# Mutating a nanobody against PqqD

The target is the pyrroloquinoline quinone biosynthesis peptide chaperone PqqD from Actinomycetes.

Target sequence: MDPTPTGTKQTTAGTRPGVEVSGSDRPRLARHVRLAFSRTRQRPVLLHPETVVVLNGSGADILRLCDGRHTVAEIVAELGAHYDSVPGDEVRRFLARLVARRWVELADG

Starting nanobody, numbered sequentially rather than by an antibody scheme: QLQLVESGGGLVQAGGSMRLSCAASRNIGDFFVGWHRQAPGKQRELVAKIEDDRTGYADSVKGRFTISRDNTKNTVYLQMNSLKVEDTAVYYCAAVDVEKLPLYWGQGTQVTVSS

Predicted complex (target, then binder):
């Protein structure tokens, strides 16, 4: 109903060093983070207790597949069905930023 | 620098079988490989996938299609049995290098199932 203020300050502060995401990792949203649709903004959003991030279409599509069962390689291939060009490196970097913030977790096996 | 070439498509009667091949220009044993299809006017959909020894299938083809690979020939296969008219589509092979994540596509092969 009421929108949460948008905007996450992009800084290197609070980012964990050395986070890597590989094609065999199985990402999932952390339990304190939810993917939702904001009716006020008419946009998909990522909800965190301290902030709200407004997503573009490709970001939302990536995160819908982050269920702990899809590998990153599979996510790249599935996005290719809907987008003519899917740069896997950009998908990996997007996920790595969210892993560094503890918004996305990488599940083994 | 990976090339994928699909072959094996053509015309087949409903209830028939057909095997598609995706020949790669180099070894793709460590890649995610998927077969996608696109019927006229529809979005491309993933129908079968193989990564390591794990395979997966869309509900619409489960039990009828089988993905397999022969790493000695750098080739991934899609065995299609009990074909239906709704299986008519261009079939594409896709591969993702698990380490660097580039996505490669073949040019596709037409499968036409007649009643």
């Amino acid at each position: 109903m009421d929108p949460t203020p948008t905007g996450t300050k992009q800084t290197t502060a609070g980012t964990r060093p050395g986070v890597e995401v590989s094609g065999s990792d199985r990402p999932r949203l952390a339990r304190h983070v939810r993917l939702a649709f904001s009716r006020t903004r008419q946009r998909p959003v990522l909800l965190h207790p301290e902030t709200v991030v407004v997503l573009n279409g490709s970001g939302a599509d990536i995160l819908r597949l982050c269920d702990g069962r899809h590998t990153v390689a599979e996510i790249v291939a599935e996005l290719g069905a809907h987008y003519d060009s899917v740069p896997g490196d950009e998908v990996r970097r997007f996920l790595a930023r969210l892993v560094a913030r503890r918004w996305v977790e990488l599940a083994d096996g | 620098q990976l090339q994928l070439v699909e072959s094996g498509g053509g015309l087949v009667q409903a209830g028939g079988s057909m095997r598609l091949s995706c020949a790669a220009s180099r070894n793709i044993g460590d890649f995610f490989v998927g077969w996608h299809r696109q019927a006229p006017g529809k979005q491309r959909e993933l129908v079968a996938k193989i990564e390591d020894d794990r395979t997966g299938y869309a509900d619409s083809v489960k039990g009828r299609f089988t993905i397999s690979r022969d790493n000695t020939k750098n080739t991934v296969y899609l065995q299609m049995n009990s074909l239906k008219v709704e299986d008519t589509a261009v079939y594409y092979c896709a591969a993702v290098d698990v380490e660097k994540l580039p996505l490669y596509w073949g040019q596709g092969t037409q499968v036409t199932v007649s009643s």

All structures and effects on binding described here are computed, not measured.

## K100S

K100S, in the nanobody's CDR3 loop, is predicted to diminish binding sharply. The lysine only grazes target D89, yet with serine the nanobody has no reliable placement on the target. Losing a positive charge near an aspartate might matter, but so faint a contact does not explain so large an effect. The starting design stays.

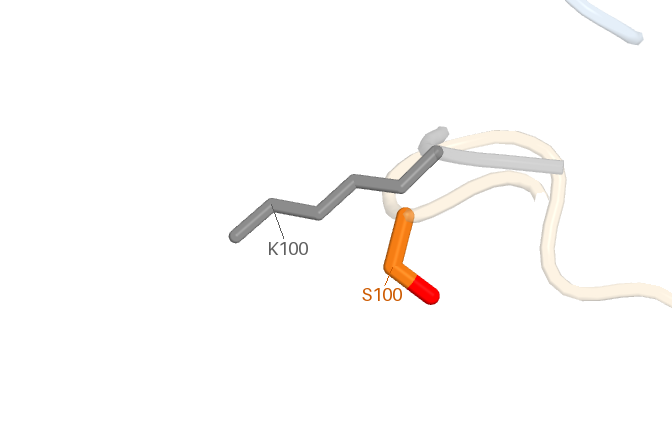
K100S overlaid on the earlier pose, with the old side chain gray and the new one orange; target residues, blue in close-ups, are too distant to appear. Dashes in these pictures mark polar contacts in a single prediction; the text goes by what most predictions agree on, which may be fewer bonds.

## L103D

The CDR3 mutation L103D is also predicted to diminish binding greatly, and is dropped. The leucine lightly touches target V76, A77, G80 and V86, whereas the mutant cannot be positioned with confidence. These neighbors are nonpolar, so an aspartate would probably give up water without gaining a partner for its charge.

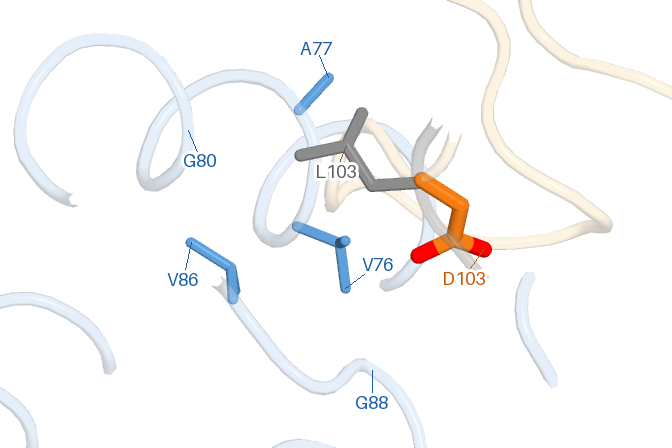
L103D overlaid on the earlier pose, beside target V76, A77, G80 and V86.

## R54Y/L101R

Together, R54Y in CDR2 and L101R in CDR3 are predicted to diminish binding severely. Before the change, nanobody R54 lies near the like charge of target R26, and L101 rests against target G23, V72, A73, G88 and R92. Afterward, no dependable complex emerges. An arginine in a largely nonpolar site beside R92 is a plausible cause, although the two mutations are not separated. Neither is kept.

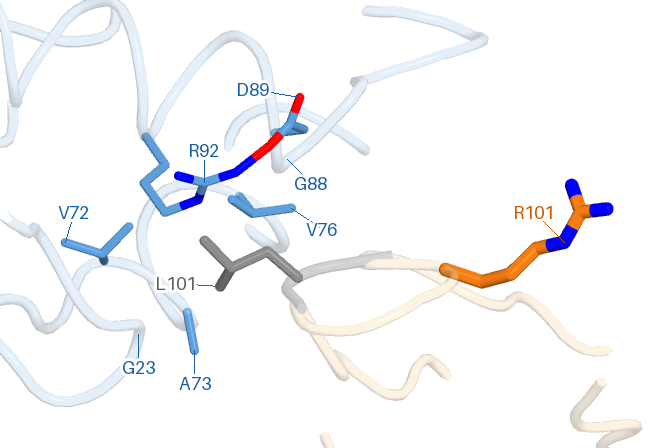
L101R overlaid on the earlier pose, among target G23, V72, A73, G88 and R92.

## F32Y/L103S

Pairing F32Y in CDR1 with L103S is predicted to diminish binding strongly, so the starting design remains the best design so far. Nanobody F32 originally lies against target A73, E74 and A77, but the mutant's binding mode is uncertain. Like aspartate, serine at 103 removes a hydrophobic side chain from nonpolar surroundings. That makes it a suspect, though this pair alone cannot assign the loss.

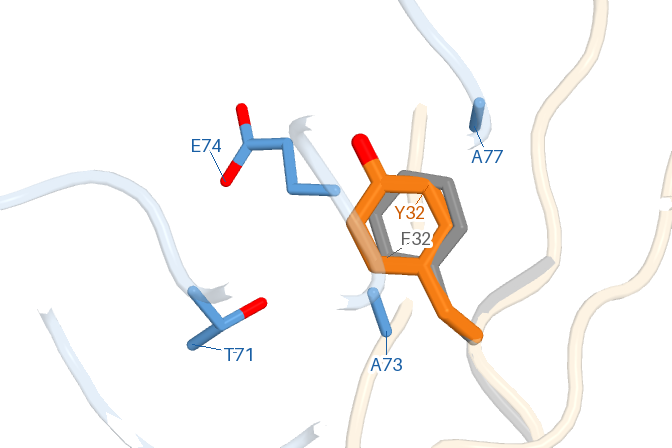
F32Y overlaid on the earlier pose, with target T71, A73, E74 and A77.

## F32Y/V98L

F32Y with the CDR3 mutation V98L is predicted to boost binding. The tyrosine keeps the ring's contacts with target A73, E74 and A77. The leucine preserves packing and a backbone-to-backbone hydrogen bond with target G23, but loses valine's contact with target S24. Elsewhere, nanobody W105 gains packing against target A81, while nanobody L46 and V96 lose it against target E78 and A77, respectively.

The gain may reflect a small resettling of the interface, and neither mutation can take sole credit. Since tyrosine is acceptable here, L103S looks more likely to have caused the previous loss. F32Y/V98L becomes the best design so far.

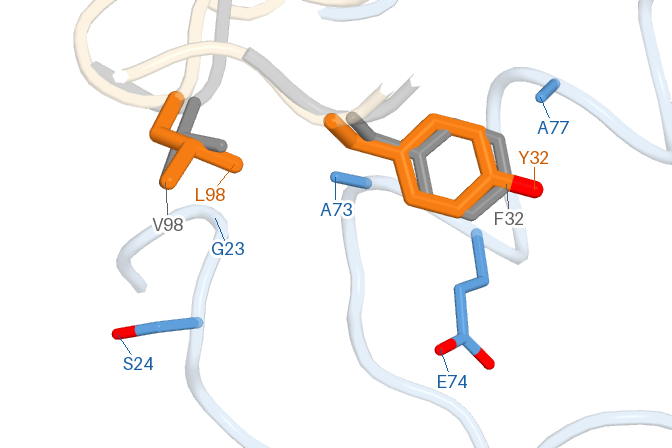
F32Y and V98L, with target G23, S24, A73, E74 and A77.

## V96Y

Added to that design, V96Y in CDR3 is predicted to diminish binding drastically. The valine sits against A73 on a target helix, and with tyrosine the complex no longer has a well-defined arrangement. The space probably accommodates a compact side chain but not an aromatic ring. Valine is retained.

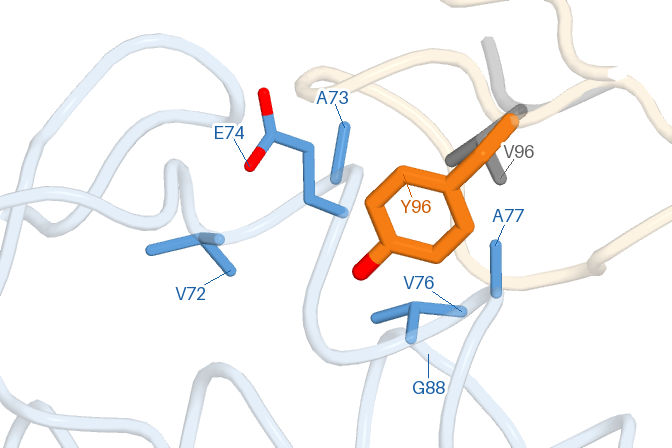
V96Y overlaid on the earlier pose, near target V72, A73, V76 and A77.

## E51T/L103M

E51T in CDR2, combined with L103M, is predicted to diminish binding greatly. Nanobody E51 packs against target T71 and hydrogen bonds to it, despite the nearby negative charge of target E74. The shorter threonine loses both interactions and merely brushes E74. Methionine at 103 keeps leucine's contacts with target V76 and A77 and adds G80. Loss of the T71 interaction is the more visible explanation, but methionine may contribute. Both are discarded.

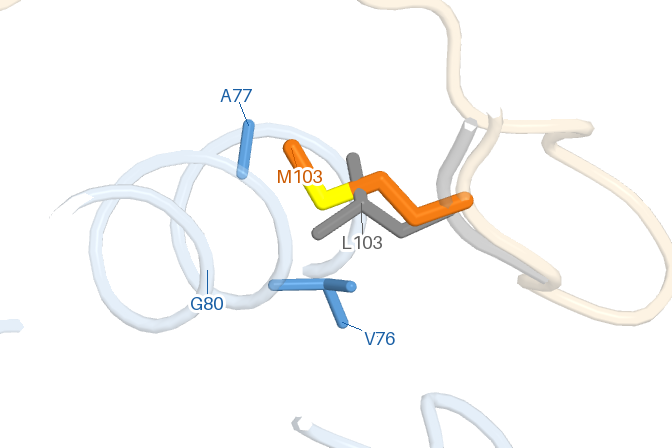
L103M beside target V76, A77 and G80.

## D52G

The CDR2 mutation D52G is predicted to boost binding. Neither residue makes a persistent contact with the target, so contacts do not explain the gain. Glycine may let the loop bend more comfortably next to nanobody E51, or removing a negative charge may help. D52G joins F32Y/V98L in the best design so far.

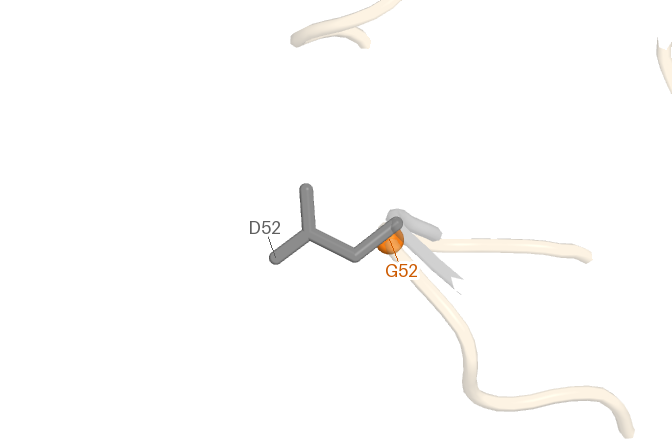
D52G, with no target residue near enough to show.

## D53G/K100S

D53G in CDR2 together with K100S is predicted to leave binding about the same, and the pair is not adopted. Position 53 has no lasting target contact in either form, and serine at 100 grazes target D89 much as lysine does. The contrast with K100S in the starting design suggests that a mutation's cost can depend on the surrounding sequence.

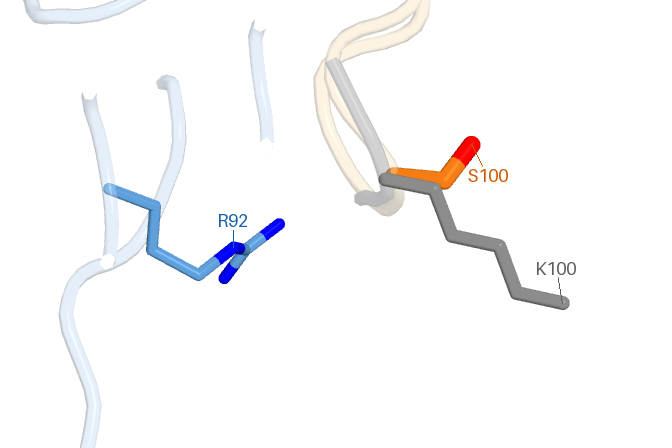
K100S with target R92.

## L103Y

L103Y is predicted to diminish binding steeply. In the best design so far, the leucine rests on target A77; with tyrosine, no convincing placement is found. The larger, more polar side chain may fit poorly against the helix. Taken with the aspartate result, this suggests that both shape and hydrophobicity matter at 103. Leucine stays.

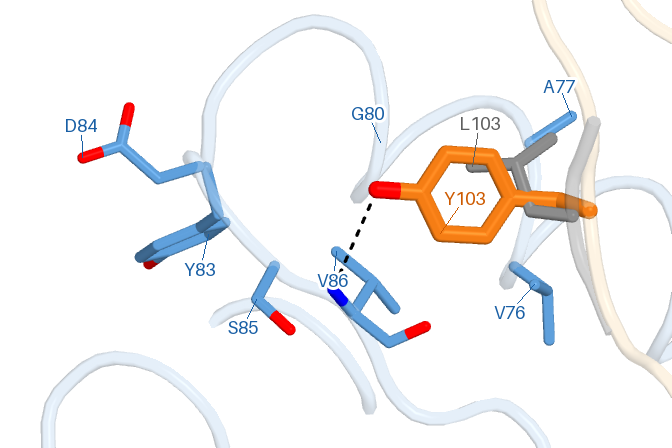
L103Y near target V76, A77, G80, Y83 and V86.

## Y32F/L101V

The reversion Y32F, paired with L101V, is predicted to diminish binding by a wide margin. The ring at 32 still meets target A73, E74 and A77. Valine at 101, however, loses target V72, A73 and R92, keeping G88 and picking up V76. It probably lacks the reach to fill leucine's site, although removal of the tyrosine hydroxyl may add to the loss. Neither mutation is carried forward.

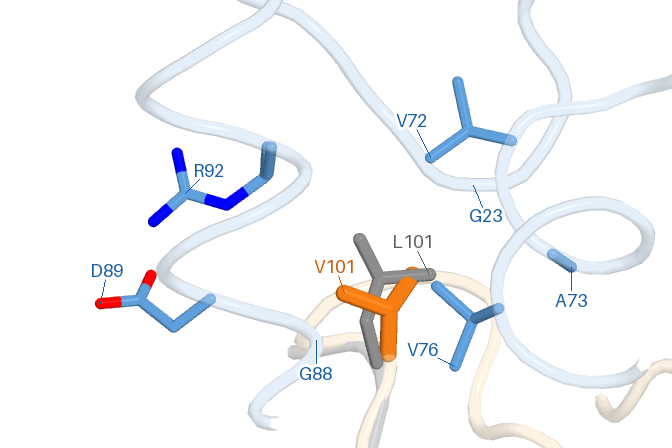
L101V among target V72, A73, V76, G88 and R92.

## D53G

On its own, D53G is predicted to leave binding essentially unchanged, and is set aside. Neither aspartate nor glycine engages the target consistently. This design also clarifies D53G/K100S: there is no sign that a gain at 53 was hiding a loss at 100.

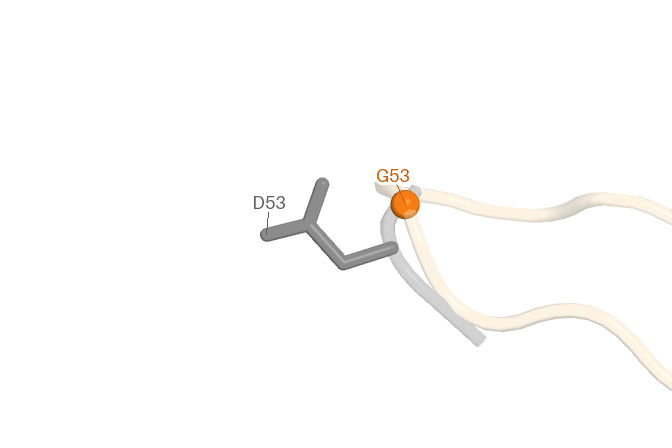
D53G, with no target residue within drawing distance.

## E51L/V96F

E51L/V96F is predicted to diminish binding heavily, and is rejected. The mutant has no trustworthy bound arrangement, so the explanation must be inferred from the old contacts. A leucine side chain cannot reproduce E51's hydrogen bond to target T71, and phenylalanine puts a ring where V96 fits against target A73 and V76. Both changes echo earlier losses, and either could be responsible.

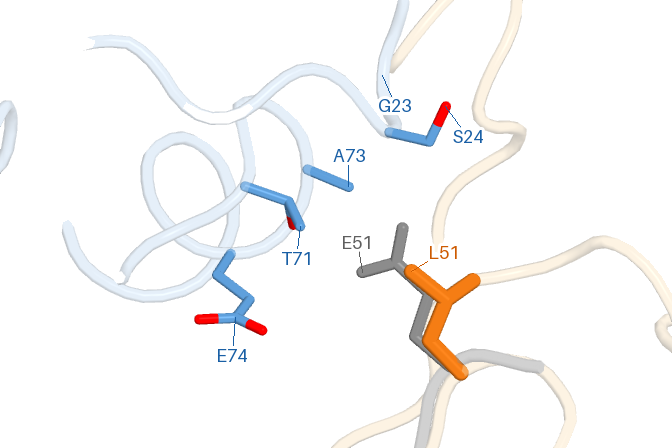
E51L overlaid on the earlier pose, near target T71, A73 and E74.

## R54W

R54W is predicted to diminish binding. The arginine packs against target R26 despite their shared positive charge, whereas tryptophan makes only glancing contact. The close approach of nanobody E51 to target E74 also disappears. Relieving two like-charge pairings thus brings no net benefit, perhaps because arginine's packing outweighs the repulsion. R54 is kept.

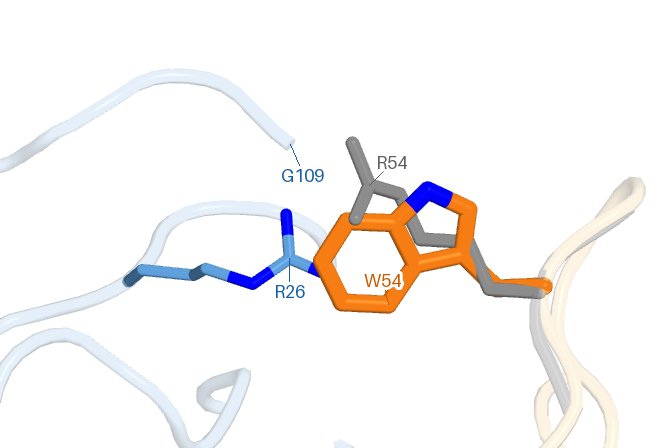
R54W with target R26 and G109.

## Y32F/K100R

Combining Y32F with K100R is predicted to diminish binding. Phenylalanine retains the contacts with target A73, E74 and A77, while arginine skims target G88 as well as D89. These small differences do not account for the result. Both designs that revert Y32 lose ground, hinting that tyrosine is preferred, but each carries a second mutation. The best design so far is unchanged.

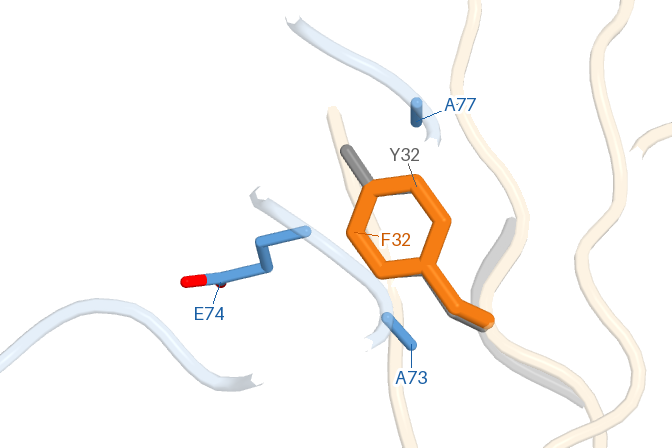
Y32F against target A73, E74 and A77.

## D53G/P102N

D53G with P102N in CDR3 is predicted to boost binding, and both are kept. Neither position holds a steady target contact before or after. Nearby, however, nanobody E99 gains a backbone hydrogen bond to target R92, and nanobody L101 adds packing against target V76. Because D53G alone makes little difference, the gain points to P102N, by itself or in concert with the glycine. Replacing the rigid proline may free CDR3 to settle against the target.

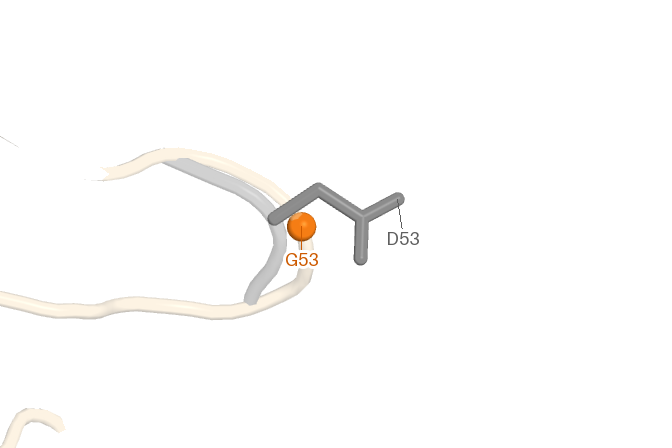
D53G, with no target residue close enough to appear.

## F32Y/D52G/D53G/V98L/P102N

The best design overall carries these five mutations, which together are predicted to boost binding greatly over the starting nanobody. Its interface is modelled with confidence.

Final sequence: QLQLVESGGGLVQAGGSMRLSCAASRNIGDFYVGWHRQAPGKQRELVAKIEGGRTGYADSVKGRFTISRDNTKNTVYLQMNSLKVEDTAVYYCAAVDLEKLNLYWGQGTQVTVSS

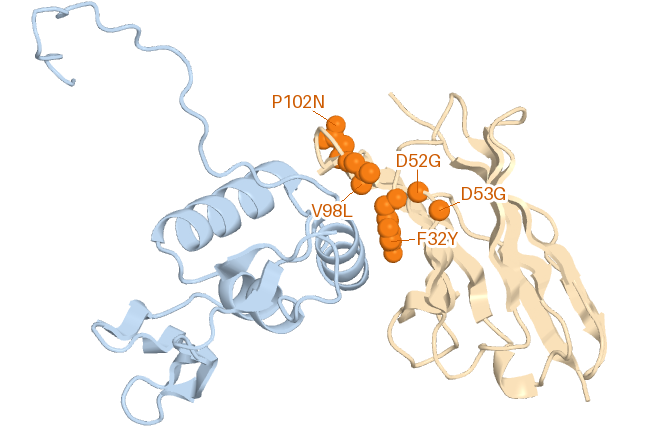
The whole final complex, with the target pale blue, the nanobody pale orange and the side chains that differ from the start as orange spheres.

The predictions favor a binder that covers the target's helical surface from V72 to A81 with well-fitted, largely nonpolar side chains. That means an aromatic ring at nanobody position 32, possibly best as tyrosine, a compact valine at 96, and leucines at 101 and 103. Framework residues Q43, R44 and W105, which are not varied here, extend the contact over target G80 to H82.

Polar interactions border this patch. Nanobody E51 hydrogen bonds to target T71, K49 forms a salt bridge with target E74, and L98 and E99 make backbone hydrogen bonds with target G23 and R92, respectively. Away from direct contact, the predictions favor glycine at 52 and asparagine at 102, the latter tested only alongside glycine at 53.

The computed results argue against aromatic rings at 96, polar or bulky residues at 103, and tryptophan in place of R54. Less firmly, because the evidence comes from paired mutations, they also argue against shortening or charging L101 and against giving up the hydrogen bond made by E51.